Side-chain preferences of a minibinder against a HicB family antitoxin

A histidine on an exposed strand marked the site studied on the target, a type II toxin-antitoxin system HicB family antitoxin from Actinomycetota. Beside it lay a helix bearing several hydrophobic side chains, followed by a loop with an aspartate. The starting 83-residue minibinder paired its first strand with the target strand and laid its first helix against the target helix.

Target sequence, possibly one domain of the protein: MNNYTAVCRRSGDWWAVTVPEVKGIHSQVRRLAEAETMAREAIALFLDVASDSFAVTVRPEVPDAEDVLDALRAR

Starting binder: MIPVDRDRMSKEAARIVRRYVRRHAPRAELELFVRGSRYRFELTLPRDGSPRNAPEFRRRLERRLESELRRRGYAPDVEIVVR

Modelled complex:
């Protein structure tokens, strides 16, 4: 069973959703809660597979831990 | 005339575009941009010239998409880019 990752990054008022395992999918959702459904539908249509034949994991993008530590130390 | 659900229209449009590309330009690179219920399909045609005429391919795809969506009761509202 294939597993796809919906990587979500804040972009203004939207979450930008991409799927690194599937080149060519670029989605935007207003709320993070919409990301799995949007990614699942986009993947199923883009790859021509059943929408329940794969797993989708939503991964919100987090700041680099070293960047955060550097910012705290510079205070 | 009552406008149809834009979200349903965009999903149908994606199916029509993907099927058309698989049939008529299977080696083209397809990118799908989705924002809310708005879709933009960007196609990069292969450099070996099949199909050779990107503006003509875009027009044929747009005509097919418009025809299919209108037949299903939708007002077409999808962006197509071919390069």
């Amino acid at each position: 069973m294939n597993n796809y990752t919906a990587v979500c990054r804040r972009s203004g008022d939207w979450w930008a959703v991409t799927v690194p395992e599937v080149k060519g999918i670029h989605s935007q959702v207003r709320r993070l809660a919409e990301a799995e459904t949007m990614a699942r539908e986009a993947i199923a249509l883009f790859l021509d597979v059943a929408s329940d034949s794969f797993a989708v994991t939503v991964r919100p993008e987090v700041p680099d831990a070293e960047d955060v530590l550097d910012a705290l130390r510079a205070r | 005339m009552i406008p149809v659900d834009r979200d349903r229209m965009s999903k149908e449009a994606a199916r029509i575009v993907r099927r058309y590309v698989r049939r008529h330009a299977p080696r083209a690179e397809l990118e799908l941009f989705v924002r809310g219920s708005r879709y933009r399909f960007e196609l990069t045609l292969p450099r070996d010239g099949s199909p050779r005429n990107a503006p003509e391919f875009r027009r044929r795809l747009e005509r097919r998409l418009e025809s299919e969506l209108r037949r299903r009761g939708y007002a077409p509202d999808v962006e197509i880019v071919v390069r």

No experiment stood behind these structures or binding outcomes; all were predictions. Each candidate was made from the reference, the best design up to that point. Residues belong to the binder unless labelled as the target's.

The first candidate was K11→I + F33→L. On the helix, K11 had grazed target L45, while on the strand F33 had rested against target H26. The pair left a weaker predicted binder. It could not be placed reliably on the target, and neither mutation could be blamed alone.

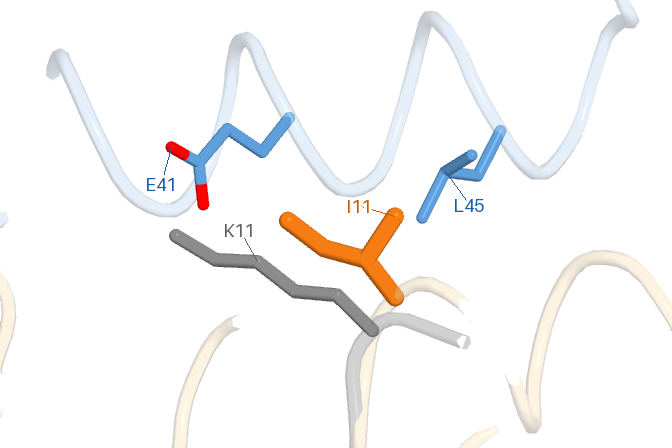
K11→I laid onto the earlier pose near target E41 and L45, with the old side chain gray, the new one orange and target residues blue. Only one of the repeated predictions is pictured each time, with dashes for its possible hydrogen bonds; the text counts only contacts that most of the models share.

D7→F changed a helix residue that had made no lasting contact with the target. The variant was predicted to perform better than the reference and replaced it. F7 lay against target E41, and I2 and L32 gained contacts with target E41 and A42, respectively, although R18 stopped packing against target F46. The ring probably added buried surface while removing a negative charge near the glutamate.

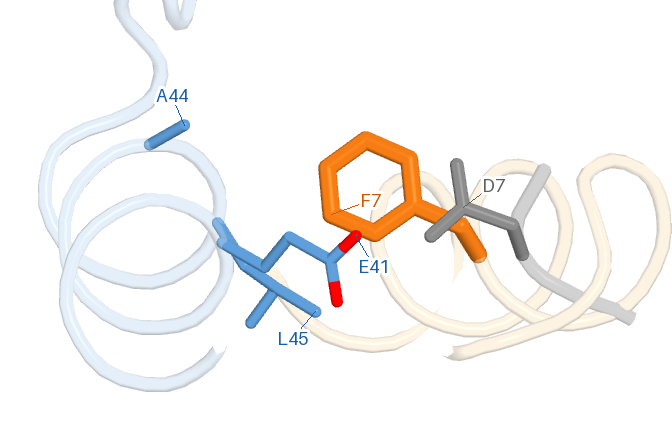
D7→F near target E41, A44 and L45, with the old binder laid onto the new pose.

R15→P replaced a helix arginine that had formed a salt bridge with target D48. In the model it appeared unfavorable to binding. P15 made no persistent contact, and I2 lost its contact with target E41. Both the missing charge pair and proline's tendency to disrupt helices may have contributed.

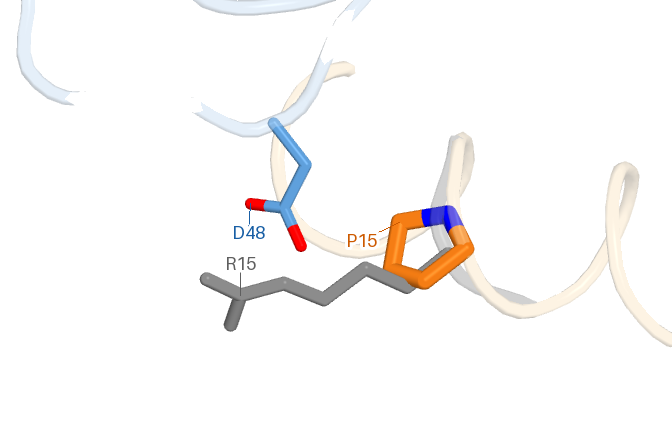
R15→P beside target D48.

K11→R + R15→Y altered two residues that each formed a salt bridge with target D48 in the reference. The result was a weaker predicted binder. R11 kept its bridge and touched target L45, but Y15 only brushed the aspartate, and I2 again left target E41. Losing the charge at position 15 was a plausible cause, consistent with the proline result, though not isolated here.

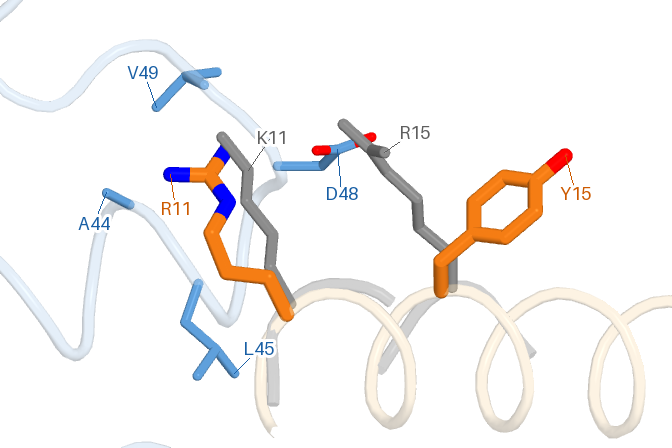
K11→R + R15→Y near target A44, L45, D48 and V49.

Before F7→Y + R35→L, F7 had touched target E41, and the strand residue R35 had lain against target W14 and Q28. The variant was computed to be on par with the reference and was not retained. Y7 added a hydrogen bond to the backbone of target E41 and contact with target L45, whereas L35 kept only target Q28. The mutations may have been individually neutral or may have offset each other.

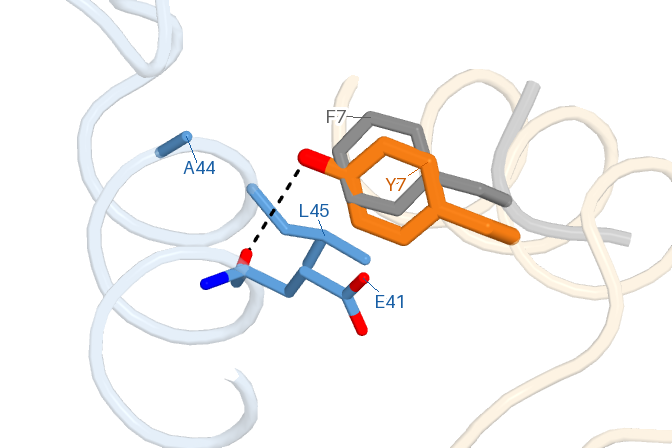
F7→Y near target E41, A44 and L45.

L32→R changed a strand residue whose backbone paired with target G24 and H26 and whose side chain sat among target A42, L45 and F46. It appeared strongly unfavorable to predicted binding. No dependable pose emerged, probably because this hydrophobic patch offered nothing to compensate a buried charge.

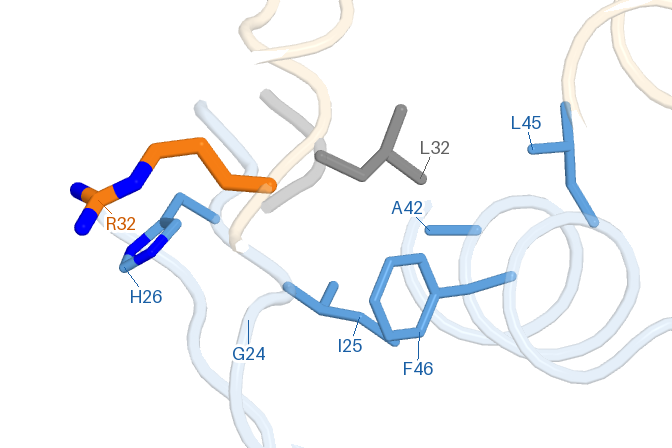
L32→R laid onto the earlier pose near target H26, A42, L45 and F46.

K11→F replaced the lysine that lay against target D48 and paired with its charge. It left a far weaker predicted binder. F11 touched target L45 instead, while L32 lost target A42 and L45, and I2 lost target E41. Besides removing a salt bridge, the ring may have disturbed the neighboring packing.

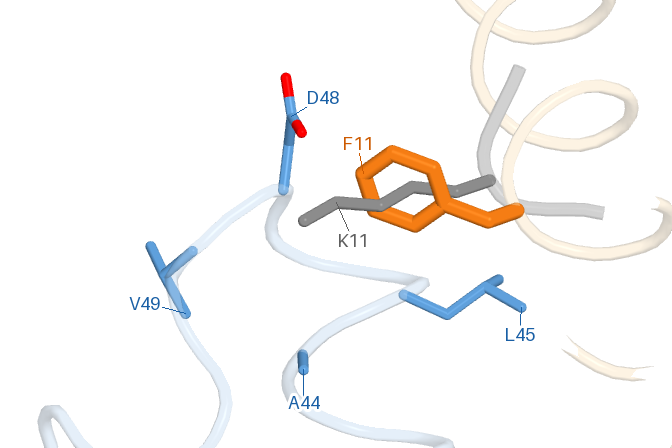
K11→F near target A44, L45, D48 and V49.

E31→I altered a strand glutamate that had touched target G24 and H26 and hydrogen-bonded to the histidine. The variant was predicted to perform far worse than the reference. I31 kept both packing contacts but could not form the hydrogen bond, suggesting that this position needed a polar partner for the histidine.

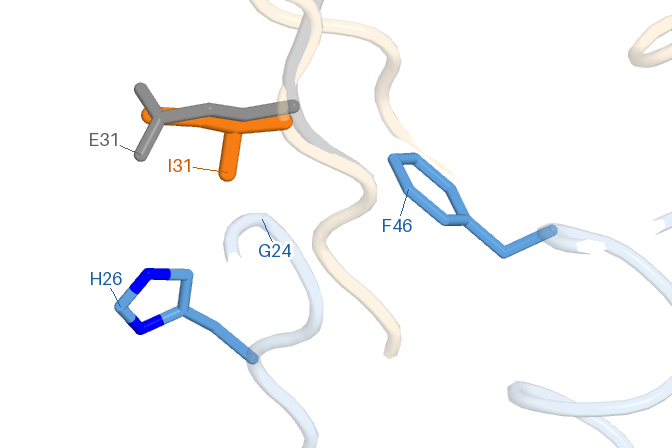
E31→I near target G24, H26 and F46.

E31→N + L32→F changed both that partner of target H26 and the leucine seated among target A42, L45 and F46. The combination seemed highly unfavorable to modelled binding. Without a trustworthy pose, contacts could not show whether the shorter polar group or the larger ring was responsible.

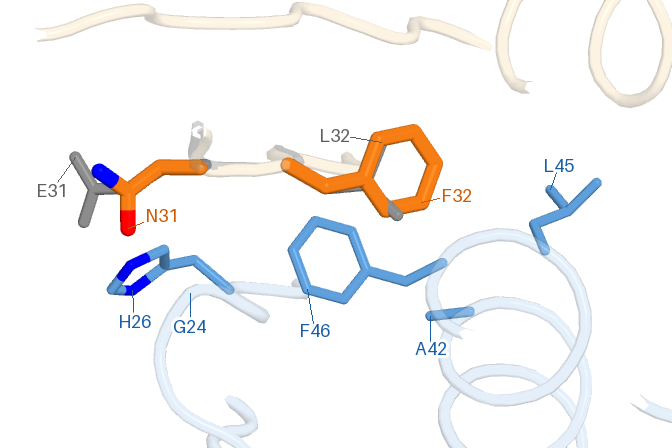
E31→N + L32→F near target G24, H26, A42, L45 and F46.

In F7→D + R18→Y, the ring against target E41 reverted to aspartate. The helix residue R18 had hydrogen-bonded to the backbone of target L45 and F46 and formed a salt bridge with target D48. The pair left the binder much weaker in prediction, with no reliable placement. Undoing the earlier gain probably contributed, and tyrosine was unlikely to reproduce arginine's polar network at the end of the target helix.

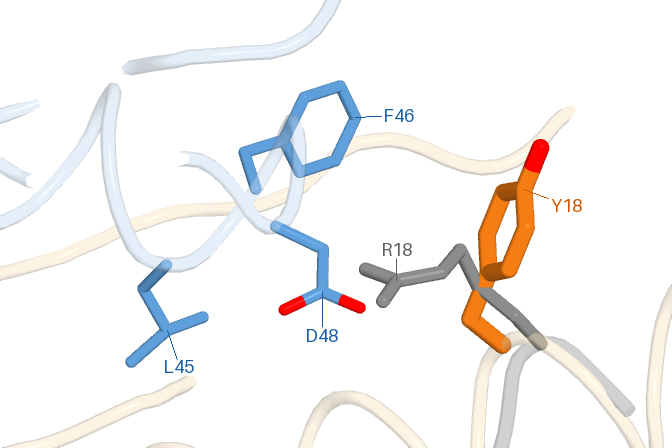
R18→Y laid onto the earlier pose near target L45, F46 and D48.

S10→A replaced a helix serine that had scarcely reached target L45. The variant was predicted to perform far better and became the reference. A10 packed against that leucine. Alanine favors helices and lacks a hydroxyl to desolvate, so it probably both steadied the helix and suited the nonpolar surface.

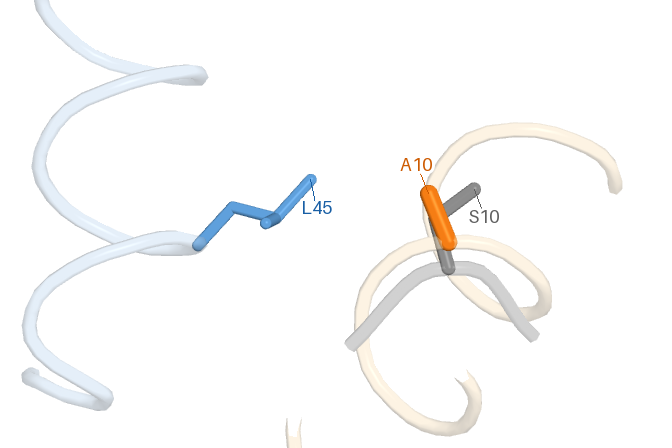
S10→A beside target L45.

L32→F was then made alone, at the leucine contacting target A42, L45 and F46. It appeared very unfavorable to computed binding. F32 retained those neighbors and the backbone pairing, although I2 lost a contact with target M38. The contacts did not explain so large a loss; the rigid ring may simply have fitted less well.

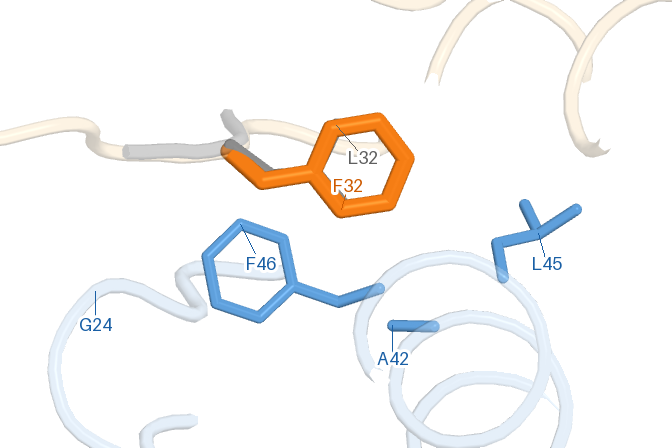
L32→F near target G24, A42, L45 and F46.

F7→Y + R38→S changed the ring now touching target E41 and L45, together with a second-strand arginine that had no regular target contact. It left an equally good predicted binder, and the reference stood. Y7 again hydrogen-bonded to the backbone of target E41, while S38 remained unengaged. The extra hydroxyl therefore seemed to offer little.

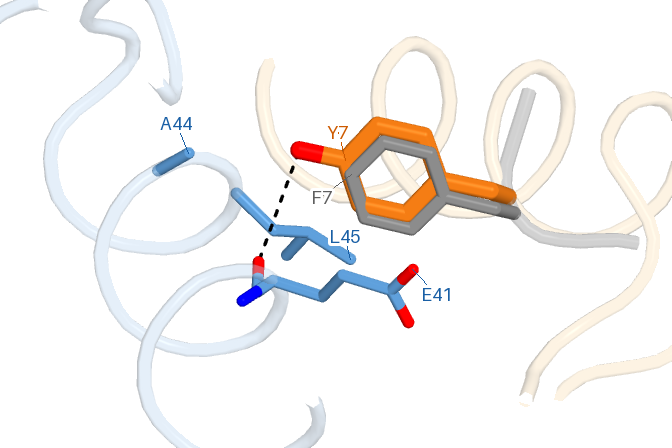
F7→Y beside target E41, A44 and L45.

V34→Y replaced a strand valine that paired through its backbone with target H26 and Q28 and touched target M38. The variant's predicted performance fell far below that of the reference. Y34 still touched target M38 but exchanged the backbone bond to target Q28 for one to target S27. I2, F7 and R35 lost target M38, L45 and W14, respectively, suggesting that the bulky ring had shifted the interface.

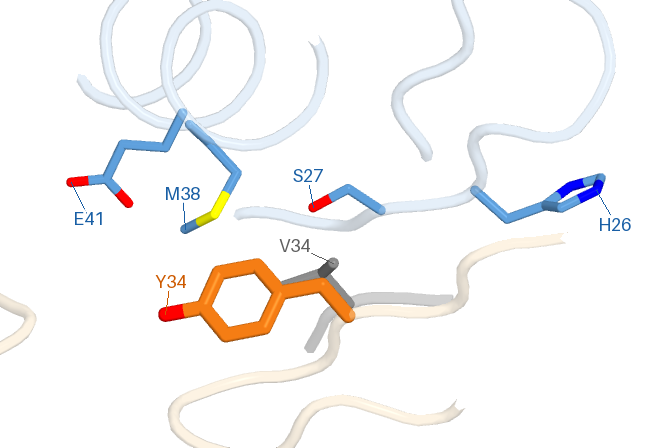
V34→Y near target H26, S27, M38 and E41.

I2→S + A10→L altered a loop residue touching target M38 and the alanine against target L45. The pair seemed favorable to predicted binding and was carried forward. S2 had no stable contact, L10 lay against target L45, and G36 gained backbone pairing with target Q28, while F7 and L32 no longer touched target L45. The larger side chain may have covered that leucine more fully, but neither mutation was tested alone.

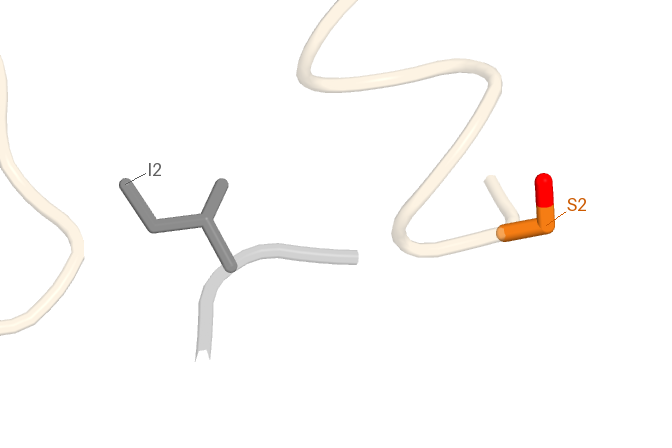
I2→S with the old binder laid onto the new pose and no target residue near enough to draw.

G36→M changed the loop glycine whose backbone now paired with target Q28. It left a weaker predicted binder. M36 lost that pairing and touched target W14 in place of R35. Glycine's flexibility had probably allowed the pairing to continue past the end of the strand.

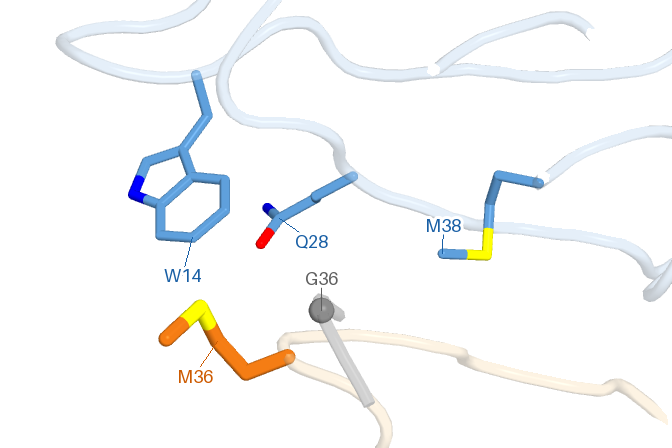
G36→M near target W14, Q28 and M38.

The best design overall carried I2→S + D7→F + S10→L. It was predicted to bind far better than the start, with a confidently modelled interface.

Final binder: MSPVDRFRMLKEAARIVRRYVRRHAPRAELELFVRGSRYRFELTLPRDGSPRNAPEFRRRLERRLESELRRRGYAPDVEIVVR

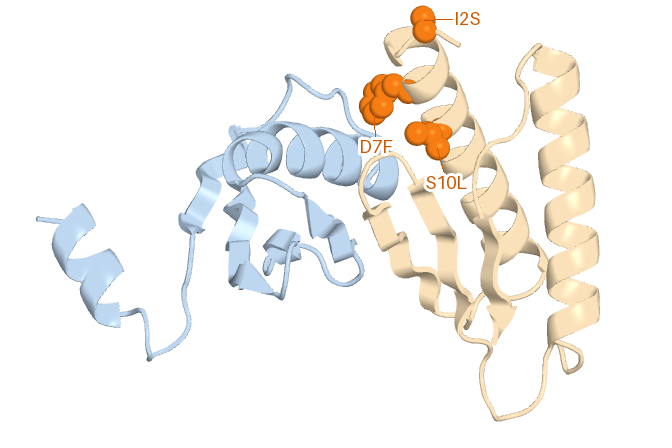
The final complex, with the target pale blue, the binder pale orange and side chains that differ from the start as orange spheres.

Taken together, the predictions favored a binder strand paired with target G24, H26 and Q28. Along it they preferred glutamate at 31 to hydrogen-bond with the histidine, leucine at 32 against target A42 and F46, compact valine at 34 against target M38, and glycine just beyond, at 36. F33 and R35 also lined the interface, but were never varied alone.

On the helix, the predictions favored an aromatic ring at 7 against target E41, a nonpolar residue at 10 beside target L45, and positive charges at 11, 15 and probably 18 near target D48. They disfavored proline at 15, aromatic replacements for those basic residues, a hydrophobic substitute at 31, a positive charge at 32, and bulky rings at 32 or 34.